Side-chain edits in a minibinder against UPF0235 protein TGRD_618

The target was the bacterial UPF0235 protein TGRD_618.

Target sequence: MIIKVRVIPNSKRNEVVSRVGSILRVKITAPAIEGRANEELCDFLSDFFDVKRSMIFLRKGERGREKTIEVLGRLEEELNEVLDTIP

Starting binder sequence: SREVERLAALRIRLLVLGARRVRELLAALGAESEEGQRILEIWLEVADEIRQRIKRIRRRGDLRGARELIEEIKAYNRRALGITDAEIRAVEQ

Backbone model:
Amino acid sequence: MIIKVRVIPNSKRNEVVSRVGSILRVKITAPAIEGRANEELCDFLSDFFDVKRSMIFLRKGERGREKTIEVLGRLEEELNEVLDTIP
Amino acid sequence: SREVERLAALRIRLLVLGARRVRELLAALGAESEEGQRILEIWLEVADEIRQRIKRIRRRGDLRGARELIEEIKAYNRRALGITDAEIRAVEQ
């Protein structure tokens, strides 16, 4: 499943805070555009979707706040149900 | 293990019901209001804790823990979010 993520950097904690259409807004503690921010985001999303870290792929936006992430390892329906837990 | 996966799906659906009610409450109170933000912050913490427990229960095949968590999510939905028993039963079907 392909998702688009907008990163909110320099936050107090990692958390998914909202969705606007198909864009997921995610708070990350690391500064934006650093390799640590990308690694932290992917680690967080693997935990959020409950998939192996090897199933999270940063496809686009390595240096930007808007990122394209591919999530594998579960049915798209199951992943969408997890997204639906976001108010 | 199939029963554990089925119960995991039910737990997620009960969280989705809670999330929809939180969205409704934010719309009614104003998403940027002090009360709206408090409700959202509490929900995000509760939902994350429940997702972590679901993951641990799945890894261990803990059927008793799975059933107990379902009742805790239902209780939270009723007491904190004002979700009715009818709404909860609709999700279980």

All structures were predicted, and every statement about binding rests on a computed assessment of their interfaces rather than on measurement.

The first step, W43Y in the binder's second helix, improved predicted binding. Trp43 had hydrogen-bonded to the backbone of target Thr85 and rested against target Pro87, and tyrosine did both as well. Elsewhere, binder Arg23 lost its hydrogen bond to the backbone of target Ile86. The smaller ring may have fitted more comfortably beside the target's C-terminal end, but the contacts did not explain the gain. This variant became the working design.

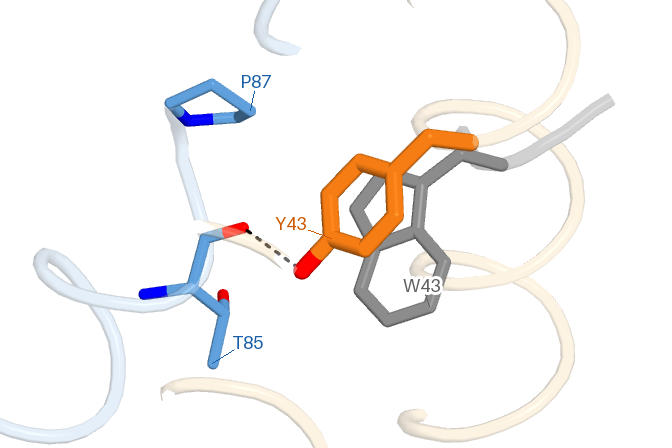
The W43Y edit, with the old side chain in gray, the new one in orange, and target Thr85 and Pro87 in blue. Each close-up shows one of several predicted models, with close polar atoms joined by dashes; only those that persist from model to model count as bonds in the text.

E35R, also in the second helix, left predicted binding unchanged. Neither glutamate nor arginine made a lasting contact with the target, so the reversed charge apparently had little to act on. The edit was not kept.

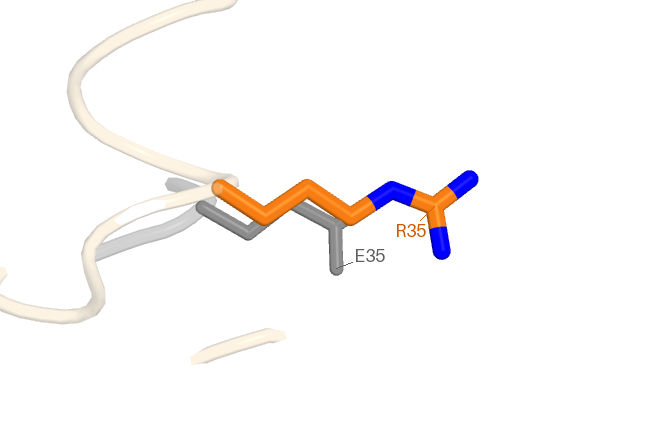
The E35R edit, with no target residue near enough to be drawn.

With A9R/L44R, predicted affinity rose. Position 9, in the first helix, had no stable target contact before or after. In the second helix, Leu44 had leaned on Val17 in a target strand, and Arg44 kept that contact while adding a hydrogen bond to the same residue's backbone. Binder Val16 also gained contact with target Glu81. Arginine can pack through its long stem and donate hydrogen bonds at its tip, which plausibly suited this site, although neither edit was tested alone. Both were carried forward.

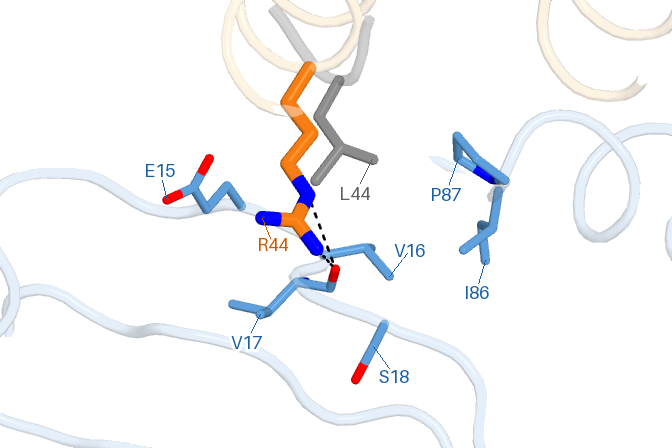
The L44R edit with target Glu15, Val16, Val17, Ser18, Ile86 and Pro87.

Predicted affinity fell with I12A in the first helix. Ile12 had lain against Glu81, Val82 and Thr85 on a target helix, whereas alanine reached only Glu81, and binder Val16 lost its own contact with that glutamate. Binder Arg51, Gln52 and Lys55 formed new polar contacts with target Asp47, but these seemingly could not make up for the missing nonpolar packing. The working design retained Ile12.

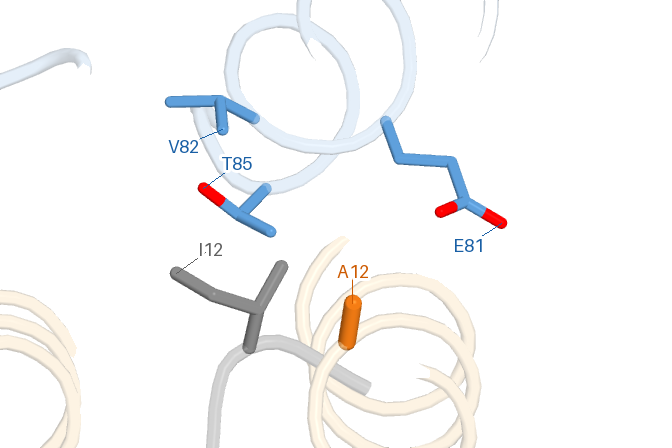
The I12A edit beside target Glu81, Val82 and Thr85.

The next step, D48Y in the second helix, was expected to help. Asp48 had only grazed target Asn14, while Tyr48 settled against Arg13 in the same target loop, and binder Glu45 gained a salt bridge to that arginine. Farther along, binder Arg58 gained a hydrogen bond to the backbone of target Asp47, packed against target Asp50 and no longer sat near the like charge of target Arg74. Binder Lys55 lost its salt bridge to target Asp47. An aromatic ring offers an arginine a broad surface to lie against, which may have driven the gain together with these shifts. Tyr48 joined the working design.

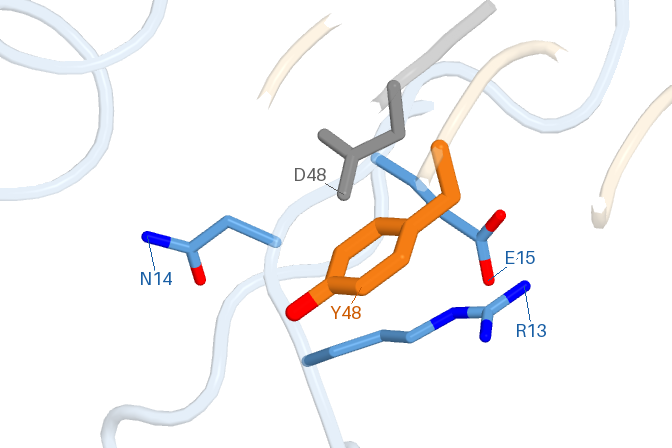
The D48Y edit with target Arg13, Asn14 and Glu15.

Y48W, at the same position, made no appreciable difference to predicted binding. Tryptophan lay against target Arg13 as tyrosine had, suggesting that the aromatic face mattered more than the hydroxyl group or the size of the ring. Tyr48 stayed.

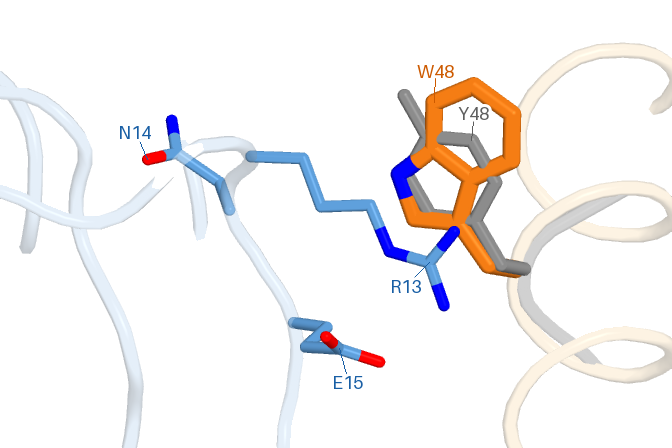
The Y48W edit with target Arg13, Asn14 and Glu15.

Predicted affinity held steady after R23A in the first helix. In the working design at this point, Arg23 hydrogen-bonded to the backbone of target Ile86 and touched target Pro87, and alanine maintained neither contact. These interactions therefore appeared to contribute little on balance, perhaps because fixing a flexible, well-hydrated side chain costs about as much as it returns. The edit was set aside.

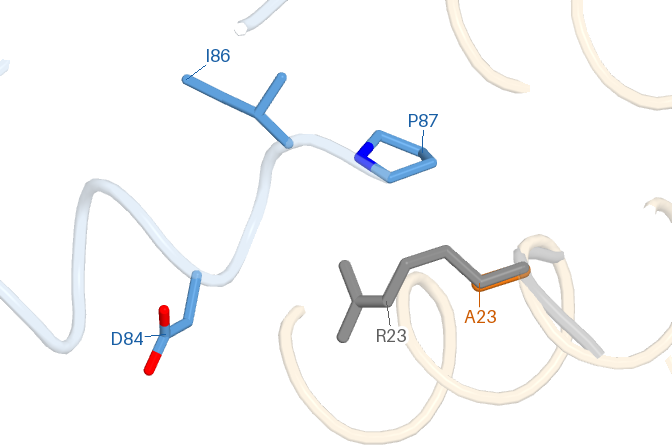
The R23A edit near target Asp84, Ile86 and Pro87.

L15I/A19E, a pair in the first helix, sharply reduced predicted binding. Leu15 had contacted target Thr85, and Ala19 had sat against target Thr85 and Pro87. The variant could not be placed reliably on the target, so its contacts were unknown. A large, charged glutamate may have been hard to accommodate where a methyl group had fitted, and isoleucine's branch near the backbone may have altered the packing beside it. The two effects could not be separated, and both edits were dropped.

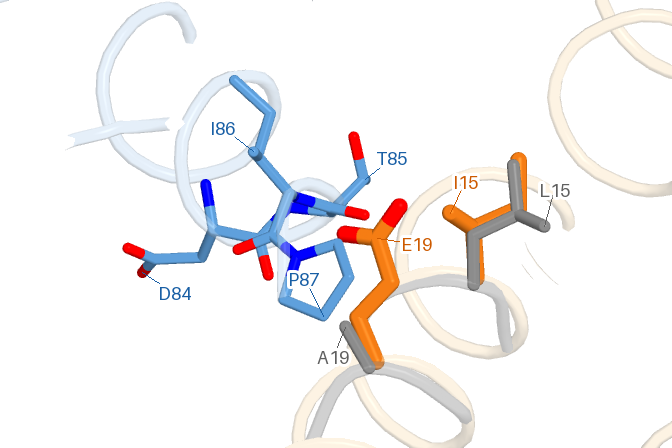
The L15I/A19E variant laid onto the earlier design's pose, with target Asp84, Thr85, Ile86 and Pro87.

L15M was expected neither to help nor to hurt. Methionine took over leucine's contact with target Thr85, consistent with a site that accepted a flexible nonpolar side chain of similar volume. The working design kept Leu15.

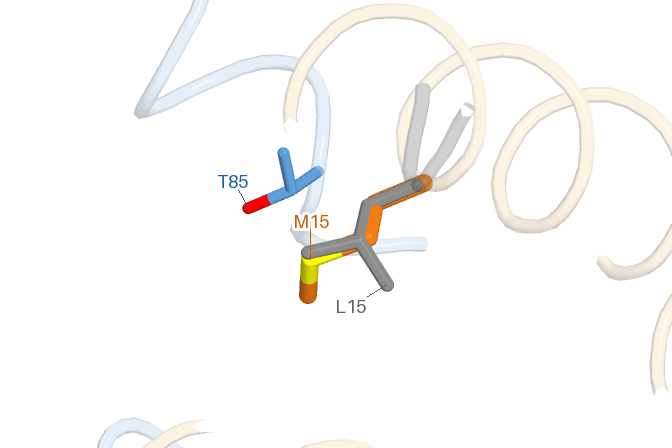
The L15M edit beside target Thr85.

With L40T/Y48Q in the second helix, predicted affinity fell steeply. Thr40 still touched target Pro87, as Leu40 had, but Gln48 gave up the packing against target Arg13 and merely brushed target Asp47 and Phe48. Binder Tyr43 lost its hydrogen bond to the target backbone, and binder Val16 and Lys55 lost packing against target Glu81 and Asp47, respectively. New salt bridges from binder Arg9 to target Glu77 and Glu81, and a hydrogen bond from binder Arg51 to target Thr85, did not compensate. Making two packing residues smaller and more polar probably unsettled the interface, though the share of each was unknown. Neither edit was kept.

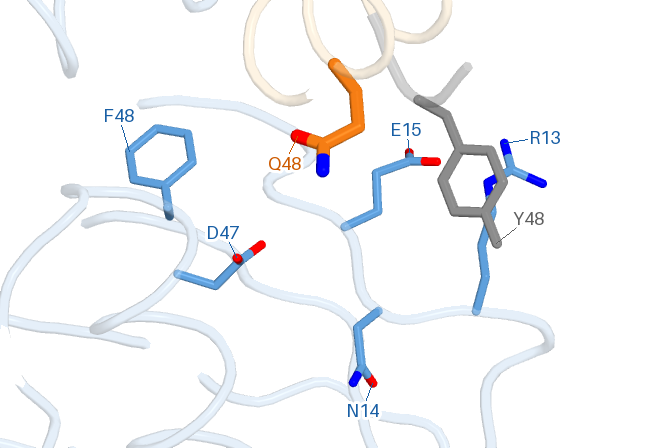
The Y48Q edit with target Arg13, Asn14, Glu15, Asp47 and Phe48.

Predicted binding was unchanged by A28E. This position in the first helix had no persistent contact with the target as either alanine or glutamate, so the added charge presumably faced solvent. Ala28 remained.

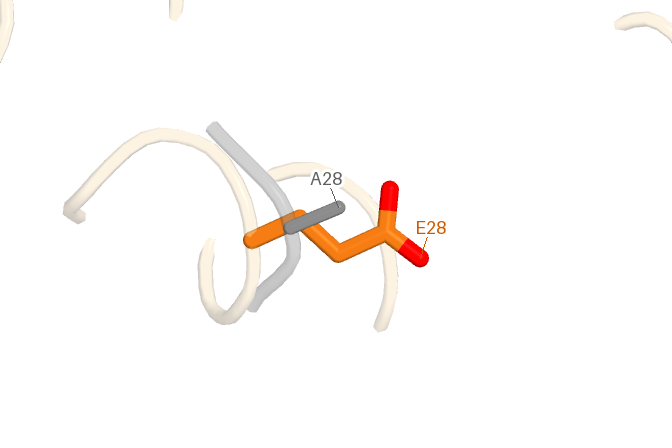
The A28E edit, with no target residue within drawing range.

The step E5N/Y43S left predicted affinity about level. Glu5, in the first helix, had been in marginal contact with target Arg74, and Asn5 had no regular partner. Ser43 still touched target Pro87 but lacked tyrosine's hydrogen bond to the backbone of target Thr85, and binder Arg23 and Leu40 both lost their packing against the proline. The contacts did not explain why these losses were tolerated. At least alongside E5N, neither the ring nor the hydrogen bond at position 43 was essential. The pair was not adopted.

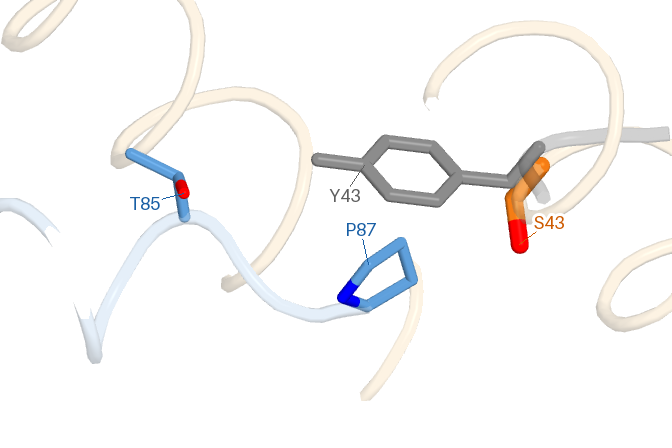
The Y43S edit with target Thr85 and Pro87.

I12F/V22T, in the first helix, was expected to hurt considerably. Ile12 had packed against target Glu81 and Val82, while Phe12 held only Val82, and the nearby binder Val16 lost contact with target Glu81 and Thr85. Thr22 preserved valine's contact with target Pro87. The rigid phenyl ring may have pried the binder helix away from the target helix, but the polar hydroxyl at position 22 could also have carried a cost. Both edits were discarded.

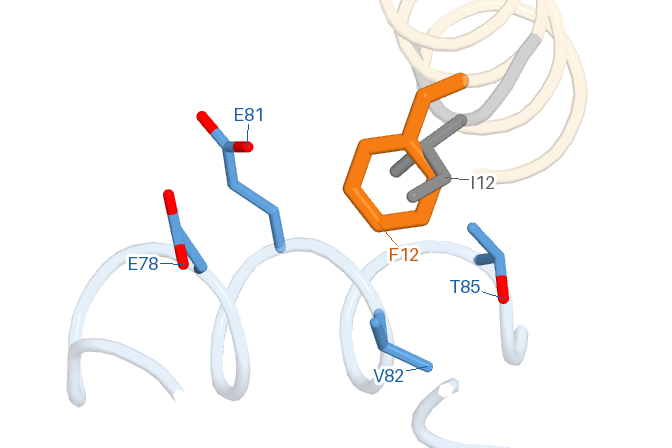
The I12F edit with target Glu78, Glu81, Val82 and Thr85.

A19G reduced predicted binding. The methyl group of Ala19 had nestled against target Thr85 and Pro87, and glycine scarcely reached either. Salt bridges appeared from binder Arg9 to target Glu78 and from binder Lys55 to target Asp47 without offsetting the loss. Glycine probably left a small gap, and its flexibility may also have weakened the first helix. Ala19 was retained.

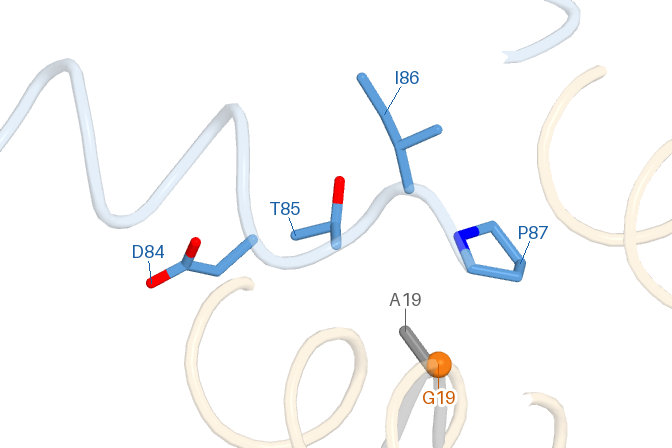
The A19G edit with target Asp84, Thr85, Ile86 and Pro87.

With L15Y, predicted affinity fell. Tyrosine contacted target Thr85 just as leucine had, so the contacts alone did not account for the decline. Given that methionine had been tolerated, a bulky, rigid ring may have fitted this site less well than an aliphatic chain. The edit was not carried forward.

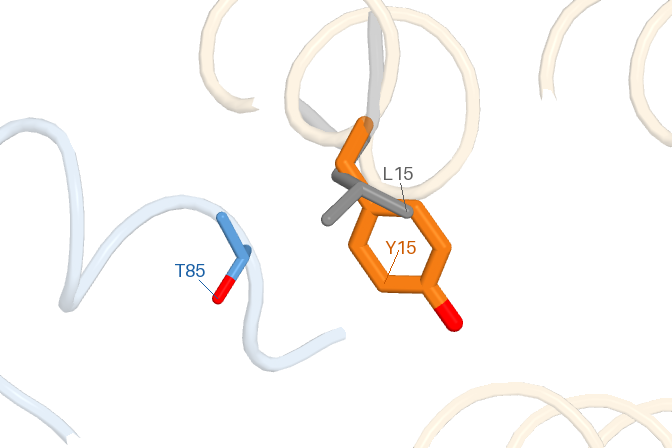
The L15Y edit beside target Thr85.

R23I had essentially no effect on predicted binding. Isoleucine kept the contact with target Pro87 but could not reproduce arginine's hydrogen bond to the backbone of target Ile86. Binder Ile12 and Tyr43 gained packing against target Thr85, and at target Asp47 a salt bridge from binder Lys55 appeared while the hydrogen bond from binder Arg58 disappeared. As with alanine, the result pointed to a permissive position. Arg23 stayed in the working design.

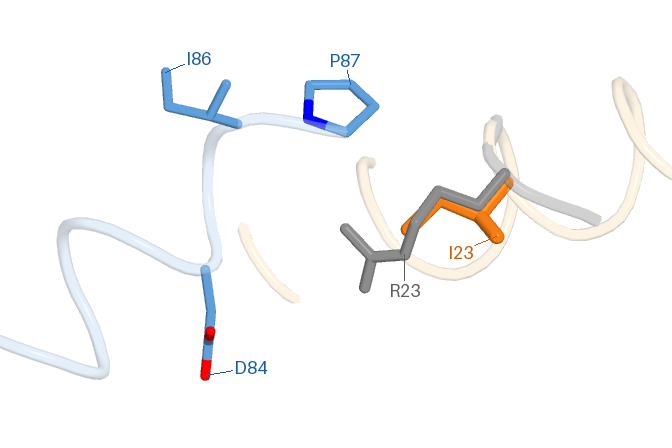
The R23I edit near target Asp84, Ile86 and Pro87.

After R44M/R51W in the second helix, predicted affinity was much the same. Met44 lost the hydrogen bond to the backbone of target Val17, but still packed against that residue and also reached target Pro87. Trp51 rested on target Phe48, as Arg51 had. Binder Arg58 lost its hydrogen bond to target Asp47 and its packing against target Asp50. Added nonpolar contact may have balanced these losses, and in this pairing the hydrogen bond from position 44 was dispensable. Neither edit was taken up.

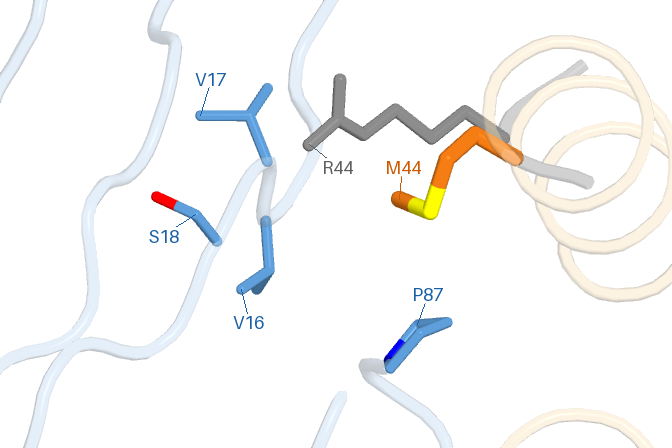
The R44M edit with target Val16, Val17, Ser18 and Pro87.

R58K, in the second helix, left predicted binding unchanged. Arg58 had formed salt bridges with target Asp47 and Asp50, hydrogen-bonded to the backbone of the former and packed against the latter. Lysine kept only the salt bridge to Asp50, which suggested that a positive charge near this acidic patch served about as well as arginine's fuller network. Arg58 was left in place.

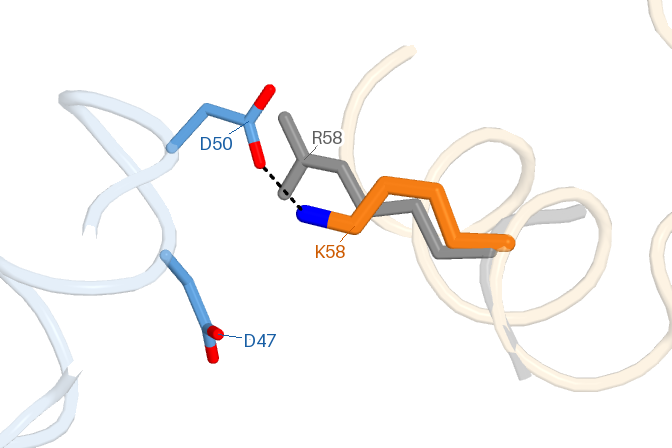
The R58K edit with target Asp47 and Asp50.

The best design in the series was the working design carrying A9R/W43Y/L44R/D48Y. Its predicted binding was greatly improved over that of the starting design, and its interface was modelled with confidence.

Best design sequence: SREVERLARLRIRLLVLGARRVRELLAALGAESEEGQRILEIYREVAYEIRQRIKRIRRRGDLRGARELIEEIKAYNRRALGITDAEIRAVEQ

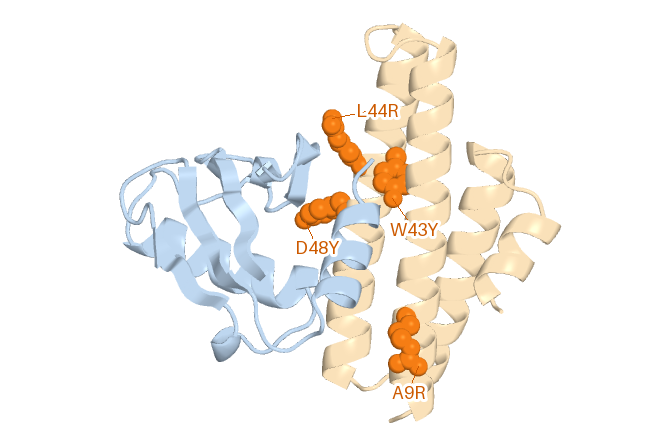
The whole complex, with the target in pale blue, the binder in pale orange, and the side chains changed by A9R/W43Y/L44R/D48Y as orange spheres.

Overall, the predictions favored a closely fitted nonpolar face on the binder's first helix, with Ile12, Leu15, Val16, Ala19 and Val22 set against the target stretch from Glu81 to Pro87. They preferred isoleucine to alanine at position 12, leucine or methionine to tyrosine at position 15, and alanine to glycine at position 19. On the second helix, they favored tyrosine or tryptophan at position 48 against target Arg13, and tyrosine over tryptophan at position 43, although serine there was tolerated within a pair. Binder position 44 accommodated a long side chain, arginine or methionine, against target Val17, and position 58 accepted either arginine or lysine near target Asp50. Binder positions 23, 28 and 35 were indifferent to the edits tried.

Beyond avoiding gaps at positions 12 and 19 and a bulky ring at position 15, the predictions argued most strongly against L15I/A19E, L40T/Y48Q and I12F/V22T. Those pairs did not isolate any one residue, but together they suggested avoiding extra bulk, charge or polarity where the binder packed against the target's C-terminal stretch, and preserving the aromatic ring beside target Arg13.